Problems in Antibody Design: Reading an Interface on a DUF222 Domain Protein

The target is a DUF222 domain-containing protein from Actinomycetes, and the sequence shown may be only one domain of it. DUF marks a domain of unknown function.

Target sequence: MSRSEGRPTLVRATDAAAGLKSGTWESVHALAVLAMVSRDSSVLERAHTTAAGLKPGTWESVVALARLAEAEQDLGSIA

The binder is an antibody Fv, a heavy-chain and a light-chain variable domain. Residues are numbered sequentially along each chain as shown.

Starting design: VH: QVQLKQSGPGLVQPSQSLSITCTVSGFSLTDLGVHWVRQSPGKGLEWLGVIFENGNTTYNTPFTSRLSINKDNSKSQVFFKMNSLQSNDTAIYYCARPSRYFKGVMDYWGQGTLVTVSA VL: DILLTQSPVILSVSPGERVSFSCRASQSVDVHLHWYQQRTNGSPRLLIKYIKTLESGIPSRFSGSGSGTDFTLSINSVESEDIADYYCQQHKTAPLTFGAGTKLELK

Predicted starting complex, target first:
């Protein structure tokens, strides 16, 4: 049994996120979701940095940015 | 080089009003709001309120009747006014900038304005 | 209002020692717990946000941990420049509230 199979799923997701590329909608979407489930502000910061390179005007970028806005409201807003 | 610079009176008579101007640089008041916090020996650090980038304000409940926060985006200035000061309002008053994506966290602070209300 | 209780009131240590600061919330603040440093005659300085995330420019000897209601700030090897008051702050629920602080001093 590999060590990755015995670890909690959130830990595995966090480790896999290390390989995500900057500037892609897939990476922004993945990091936004990970920020919300991990409750980790550094992941949210990385999601924002990654989003700076997105091209506007694609449906994928809109969905990714909507997810990022959701994560920002979840972690970053004053309740 | 983010900065918040404060001006205002040092000595205030009882029942009078306090006015402090916070002048910001290195960021725009259309992008980020400004928090106000005071520090006194009796109550420590005490959050007073915030003006958001859109101009909306939220005040800590005990201060809602006497606190007013306004701004002029073009002058990069935030105006703090508190009426009816008493001796227990003696404190150092700070303006502070929220973190860009974490609005409840204050990453840059003004130098503070010591306000003494004479007994 | 959420009460944040910091202990001890004063920490006296020698340079190079490890030190820990405690902050306890009267109810869960989730992850919305932050730490500030204030040197004599200075303004508060953000050290750590969201329990464990170091602010840019903060030395790695600082770390944060905890969850829910119990939180810890640690310095793994105290330096003389670390002499200051340390405050926790929450923003889970308005109004934003601060602990009363812990003073770090040299023996």

The site lies on helices and the loops beside them. Leu44, Leu75 and Ile78 offer greasy surface; Arg39 is positively charged; Asp40, Glu45, Glu72 and Asp74 are negatively charged; Ser41 and Ser42 are small and polar. No structure or outcome here was measured: every pose and every change in binding is a computed prediction. Each candidate is compared with the baseline, the best design so far, and a replacement is carried forward only if its candidate becomes the new baseline.

1. Serine replaces heavy-chain Gly104 in CDR-H3, leucine replaces light-chain Lys52 in CDR-L2, and glycine replaces light-chain Leu96 in CDR-L3. Does the trio help?
Result: The candidate scores far below the baseline, which stays. In the baseline, Lys52 forms a salt bridge with the target's Asp40, while Gly104 and Leu96 make only slight contact around Ile78. None of the new residues can be placed reliably. Leucine has no charge to offer Asp40, a possible part of the loss, but the three replacements cannot be separated.

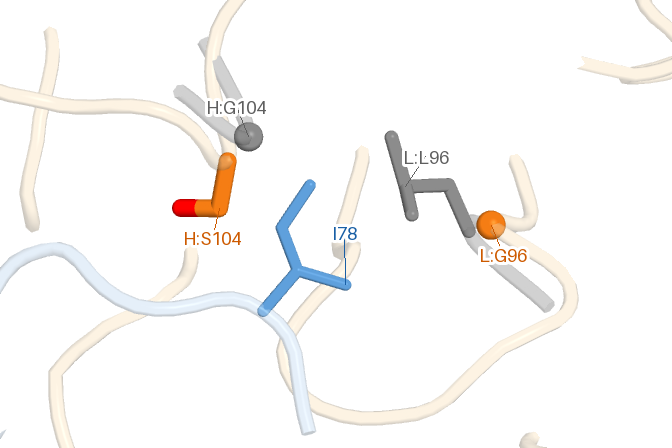
Close-up of serine in place of heavy-chain Gly104 and glycine in place of light-chain Leu96, near the target's Ile78, with old side chains gray, new ones orange and target residues blue. Only one of the repeated predictions is pictured each time, with dashes for its possible hydrogen bonds; a bond that most other predictions lack is treated as absent in the text.

2. Arginine replaces heavy-chain Phe102 and glycine replaces Lys103, both in CDR-H3, while lysine replaces light-chain Val31 in CDR-L1. What happens to predicted binding?
Result: It is greatly reduced, and the baseline stays. Phe102 had rested against the target's Ser41, Leu44 and Glu45; Lys103 had paired backbone to backbone with Gly76; Val31 had lain against Arg39. The model gives no trustworthy placement for any of the newcomers. Lysine near Arg39 sets like charges together, which may contribute, though the blame cannot be divided.

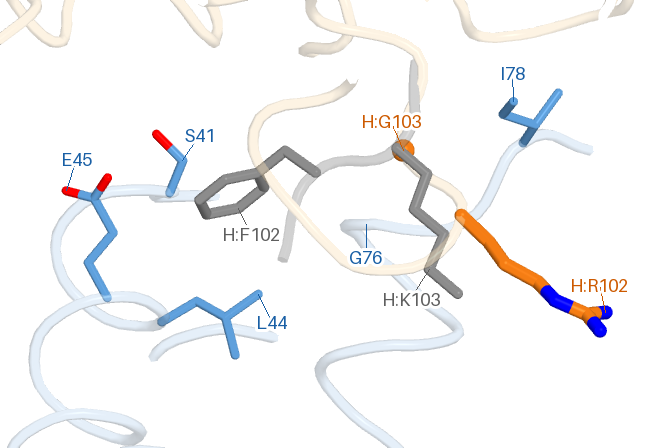
Close-up of arginine in place of heavy-chain Phe102 and glycine in place of Lys103, laid onto the earlier design's pose, with the target's Ser41, Leu44, Glu45, Gly76 and Ile78.

3. Tryptophan takes the place of light-chain Val31 in CDR-L1, alone. Does a large aromatic suit this spot?
Result: The candidate ranks far worse, so valine remains. Val31 sits against the target's Arg39, whereas the position of the tryptophan is too uncertain to read contacts from. Its much greater bulk may be hard to accommodate here.

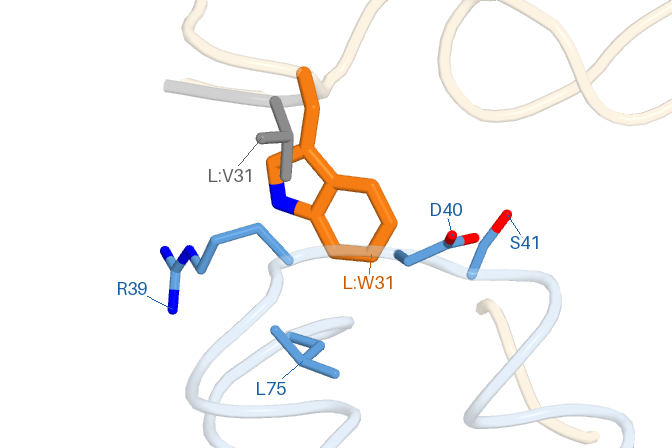
Close-up of tryptophan in place of light-chain Val31, with the target's Arg39, Asp40, Ser41 and Leu75.

4. Glutamine replaces heavy-chain Tyr101 in CDR-H3, and leucine replaces both Tyr50 and Thr53 in light-chain CDR-L2. How does the candidate compare?
Result: Computed binding goes far down, and none of the three is kept. Tyr101 had touched the target's His48. Tyr50 had covered Ser41 and Leu75, with its side chain hydrogen-bonded to the Leu75 backbone, and Thr53 had hydrogen-bonded to Ser41 beside Ser42. The new contacts cannot be modelled with confidence. Leucine cannot hydrogen-bond through its side chain, a plausible cost at both light-chain positions, but no single replacement is isolated.

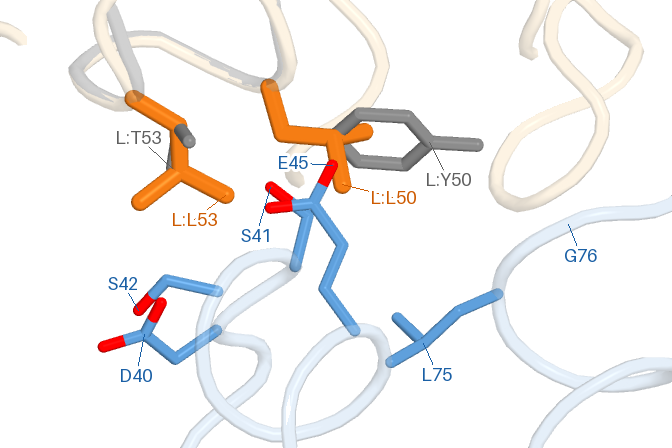
Close-up of leucine in place of light-chain Tyr50 and Thr53, laid onto the earlier design's pose, with the target's Asp40, Ser41, Ser42, Glu45, Leu75 and Gly76.

5. Tyrosine takes the place of light-chain His32 in CDR-L1. Is one aromatic ring as good as another?
Result: The candidate scores above the baseline, and Tyr32 is carried forward. Histidine had rested on the target's Leu75. Tyrosine keeps that contact and adds a hydrogen bond to Arg39, which probably accounts for the gain.

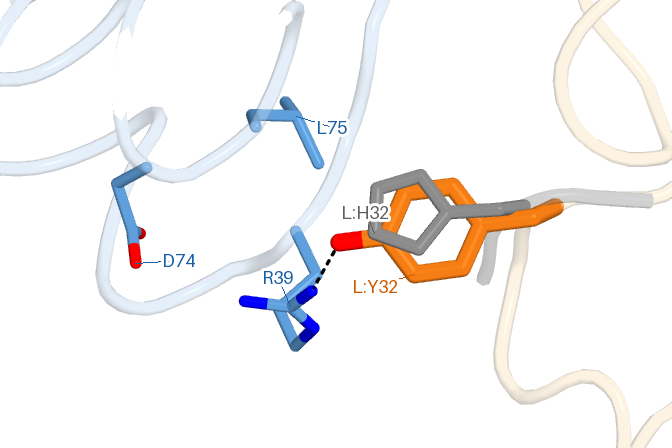
Close-up of tyrosine in place of light-chain His32, with the target's Arg39, Asp74 and Leu75.

6. Asparagine takes the place of light-chain Thr53 in CDR-L2. Does the change of polar side chain matter?
Result: Predicted binding is improved, and Asn53 joins the baseline. Threonine's hydrogen bond to the target's Ser41 and its contact with Ser42 both persist, and asparagine also hydrogen-bonds to Glu45. The salt bridge between light-chain Lys52 and Asp40 disappears from the model. The extra polar contact may outweigh that loss.

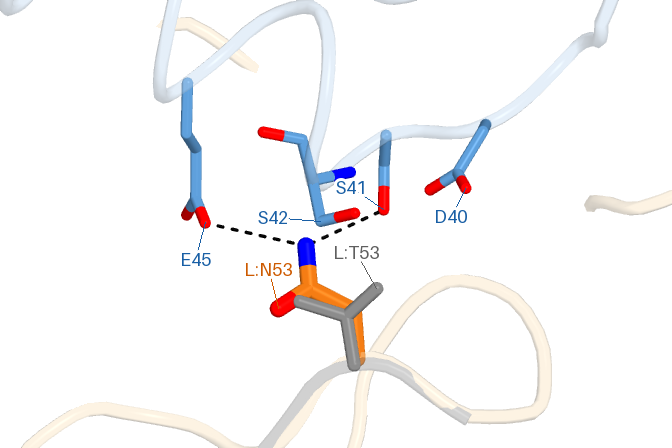
Close-up of asparagine in place of light-chain Thr53, with the target's Asp40, Ser41, Ser42 and Glu45.

7. Isoleucine replaces heavy-chain Thr58 in CDR-H2 and Pro98 in CDR-H3, and glutamate replaces light-chain Asp30 in CDR-L1. Where does the candidate land?
Result: It ranks better, and all three replacements are carried forward. Neither heavy-chain position has a lasting contact with the target before or after. Asp30 had a salt bridge with Arg39, which Glu30 does not hold in this model. Elsewhere, heavy-chain Phe52 now meets Ile78 and Tyr101 reaches Glu72. These contacts may help, but which replacement brings them is unclear.

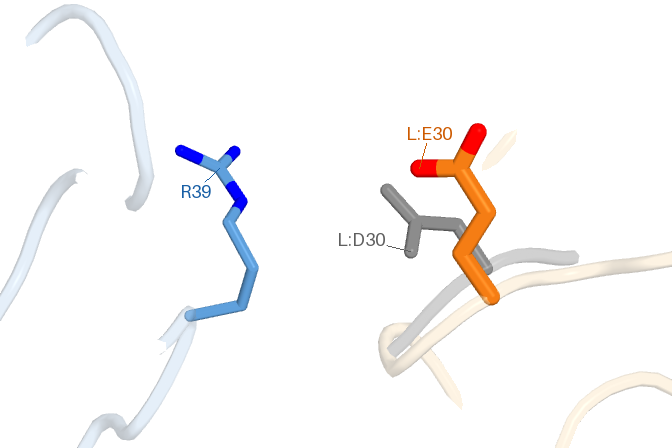
Close-up of glutamate in place of light-chain Asp30, with the target's Arg39.

8. Leucine replaces heavy-chain Phe52 in CDR-H2, while asparagine replaces His91 and glutamine replaces Leu96 in light-chain CDR-L3. Does the candidate gain or lose?
Result: Computed binding goes up, and the whole set enters the baseline. Phe52 and His91 had both lain against the target's Ile78. Leu52 makes no lasting contact, Asn91 only grazes Ser77, Ile78 and Ala79, and Gln96 touches Ile78 as lightly as leucine did. Heavy-chain Val50 now covers Ile78, which may compensate, but the contacts do not fully explain the gain or assign it to one replacement.

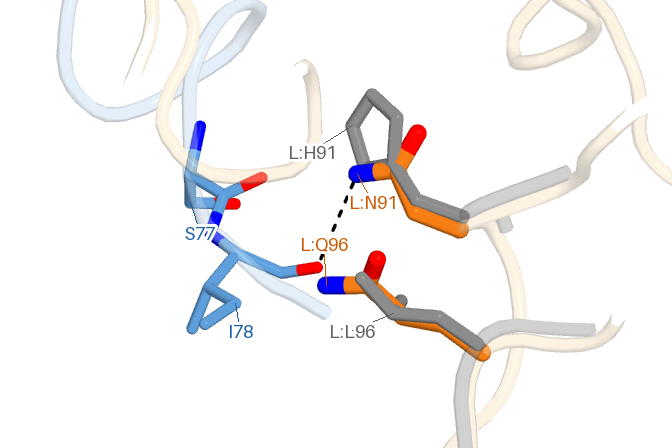
Close-up of asparagine in place of light-chain His91 and glutamine in place of Leu96, with the target's Ser77 and Ile78.

9. Tyrosine takes the place of heavy-chain Phe102 in CDR-H3, adding one hydroxyl group. Is it welcome?
Result: The candidate ranks worse, and phenylalanine stays. Tyr102 keeps the contacts with the target's Ser41, Leu44 and Glu45 and gains hydrogen bonds to Glu45 and the Ser41 backbone. The Lys52 to Asp40 salt bridge also returns, while light-chain Tyr32 loses its hydrogen bond to the Asp74 backbone. That loss may matter, but the contact list alone would not have foretold this outcome.

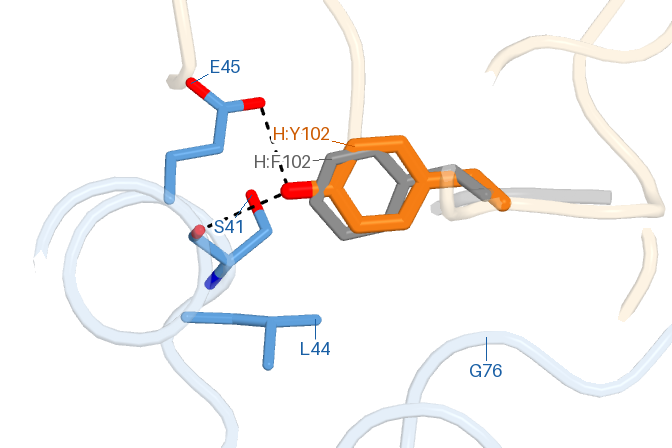
Close-up of tyrosine in place of heavy-chain Phe102, with the target's Ser41, Leu44, Glu45 and Gly76.

10. Glycine replaces heavy-chain Tyr101 in CDR-H3, phenylalanine replaces light-chain Tyr32 in CDR-L1, and isoleucine replaces light-chain Thr93 in CDR-L3. What is the verdict?
Result: Predicted binding is sharply reduced, and the baseline stands. Tyr101 had lain against the target's His48 and Glu72; glycine leaves only slight contacts there. Phe32 rests on Leu75 but lacks tyrosine's hydrogen bonds to Arg39 and the Asp74 backbone. Position 93 grazes Ala79 either way. Lost side-chain contact at 101 and lost polar contact at 32 are both plausible causes, not separable here.

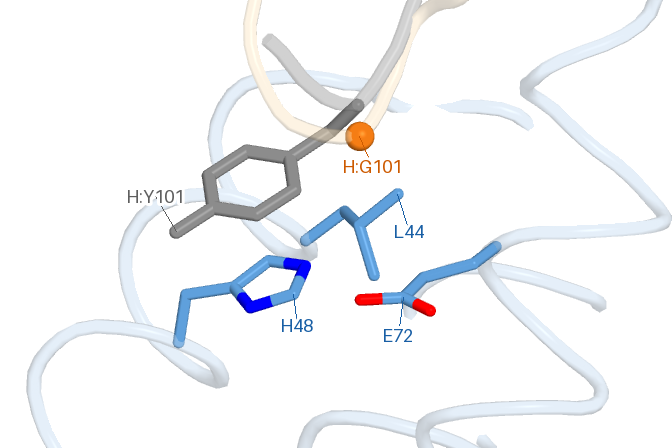
Close-up of glycine in place of heavy-chain Tyr101, with the target's Leu44, His48 and Glu72.

11. Leucine takes the place of light-chain Val31 in CDR-L1. Is so modest an enlargement tolerated?
Result: The candidate scores far below the baseline, and valine stays. Both side chains lie against the target's Arg39, so the contacts do not explain the size of the drop. Limited room for anything larger than valine is one possible reason.

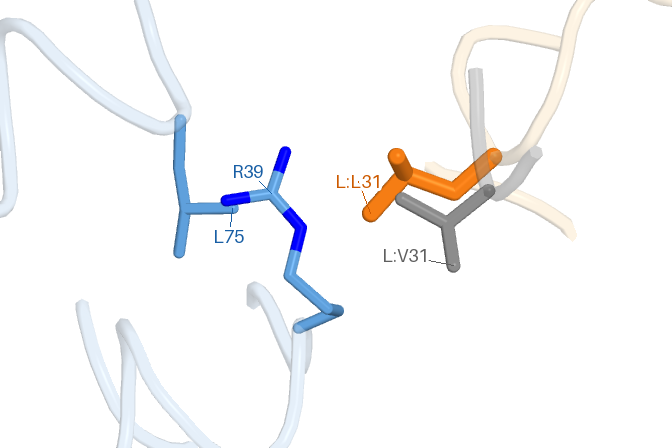
Close-up of leucine in place of light-chain Val31, with the target's Arg39 and Leu75.

12. Phenylalanine replaces heavy-chain Tyr101 in CDR-H3, histidine replaces light-chain Tyr50 in CDR-L2, and proline replaces light-chain Gln96 in CDR-L3. Do they add up to an advance?
Result: The candidate ranks worse, and none is adopted. Phe101 keeps the target's His48 but loses Glu72. His50 hydrogen-bonds to Ser41 but gives up Leu75 and its backbone, and Pro96 loses a slight touch on Ile78. Heavy-chain Val50 also leaves Ile78. New contacts appear, including a Glu30 to Arg39 salt bridge and both Phe102 and Tyr32 on Leu75, yet they do not rescue the score. The decline cannot be pinned on one replacement.

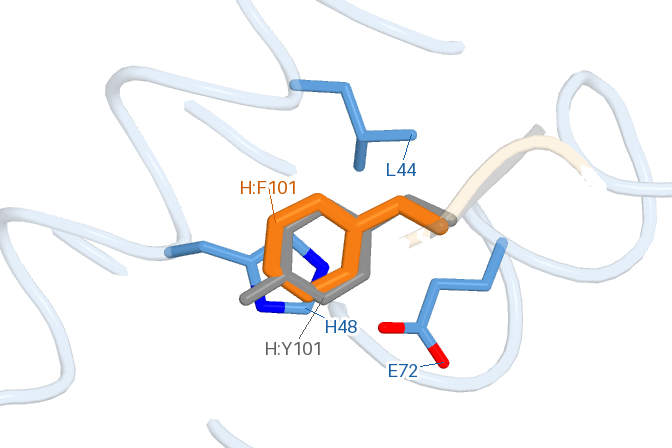
Close-up of phenylalanine in place of heavy-chain Tyr101, with the target's Leu44, His48 and Glu72.

13. Aspartate takes the place of heavy-chain Tyr101 in CDR-H3, alone. Can a small acid serve here?
Result: Computed binding goes far down, and tyrosine stays. Tyr101 had contacted the target's His48 and Glu72; aspartate has no reliable modelled position. It lacks the aromatic ring and would bring negative charge near Glu72, a likely source of the penalty.

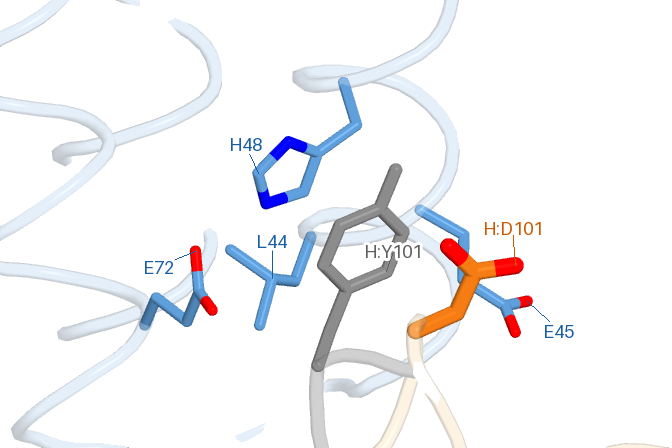
Close-up of aspartate in place of heavy-chain Tyr101, laid onto the earlier design's pose, with the target's Leu44, Glu45, His48 and Glu72.

14. In the light chain, glutamate replaces framework Lys49, phenylalanine replaces Tyr50 in CDR-L2, and leucine replaces Lys92 in CDR-L3. How does the candidate fare?
Result: It ranks far worse, and the baseline is unchanged. Lys49 had a salt bridge with the target's Glu45, Tyr50 had its contacts with Ser41 and Leu75, and Lys92 brushed Ala79. The replacements cannot be placed with confidence. Setting glutamate opposite Glu45 turns attraction into likely repulsion, but the other two changes may share the cost.

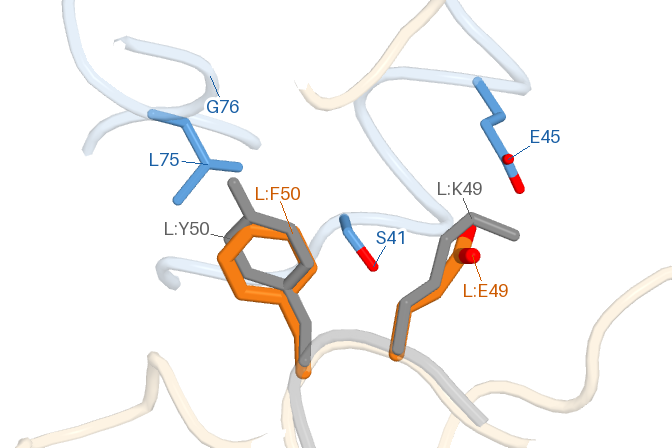
Close-up of glutamate in place of light-chain Lys49 and phenylalanine in place of Tyr50, laid onto the earlier design's pose, with the target's Ser41, Glu45, Leu75 and Gly76.

15. Glutamine takes the place of light-chain Tyr50 in CDR-L2, alone. Is a polar side chain enough?
Result: Predicted binding is greatly reduced, and tyrosine stays. Tyr50 had joined contact with the target's Ser41 and Leu75 to a hydrogen bond with the Leu75 backbone. Glutamine's contacts cannot be modelled dependably. It is polar but has no aromatic ring, which may be what this position misses.

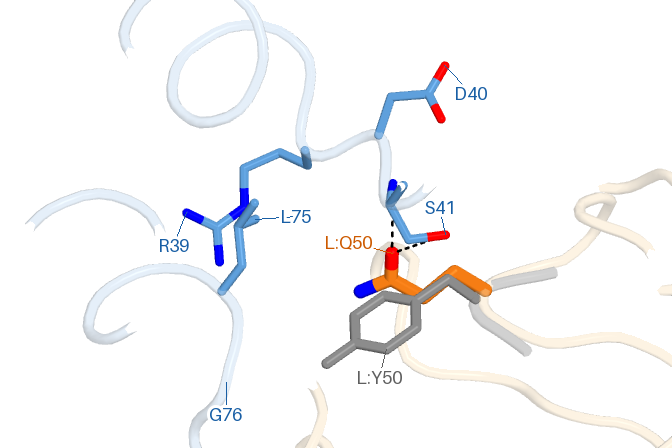
Close-up of glutamine in place of light-chain Tyr50, with the target's Arg39, Asp40, Ser41, Leu75 and Gly76.

The best design overall is the candidate from problem 8, predicted to bind far better than the start. It carries Leu52, Ile58 and Ile98 in the heavy chain, and Glu30, Tyr32, Asn53, Asn91 and Gln96 in the light chain.

Final design: VH: QVQLKQSGPGLVQPSQSLSITCTVSGFSLTDLGVHWVRQSPGKGLEWLGVILENGNTIYNTPFTSRLSINKDNSKSQVFFKMNSLQSNDTAIYYCARISRYFKGVMDYWGQGTLVTVSA VL: DILLTQSPVILSVSPGERVSFSCRASQSVEVYLHWYQQRTNGSPRLLIKYIKNLESGIPSRFSGSGSGTDFTLSINSVESEDIADYYCQQNKTAPQTFGAGTKLELK

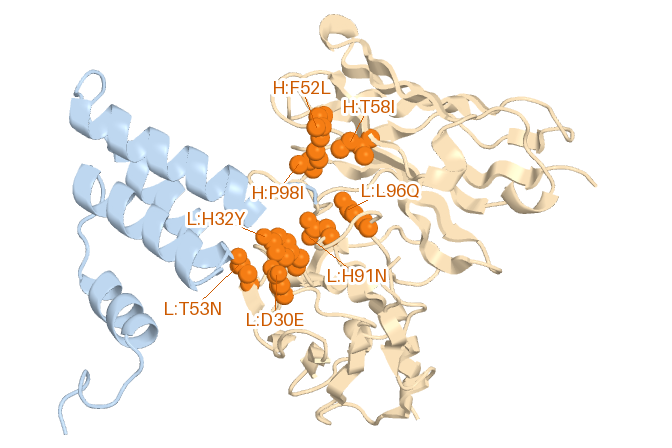
The whole final complex, with the target pale blue, the binder pale orange and the side chains that differ from the start shown as orange spheres.

What does this target want from a binder? In the heavy chain, the predictions favor an aromatic Tyr101 against His48 and Glu72: aspartate alone is strongly disfavored, and glycine, glutamine and phenylalanine appear only in losing combinations. At 102 they favor phenylalanine over tyrosine beside Ser41, Leu44 and Glu45. Val50, Ile58 and Lys103 gather around Ile78 in the final model, though none of these contacts was tested alone.

In the light chain, the predictions favor tyrosine at 50, compact valine at 31, tyrosine rather than histidine at 32, and asparagine rather than threonine at 53. Lys49 suits acidic Glu45, although its reversal was tried only in company. The salt bridges from position 30 to Arg39 and from Lys52 to Asp40 seem dispensable, since both are absent from the final model.

The predictions advise against enlarging position 31, stripping the ring from position 50, or placing acids near Glu45 and Glu72. They also counsel caution: an added hydrogen bond accompanies a gain at light-chain 32 and 53, but a loss at heavy-chain 102.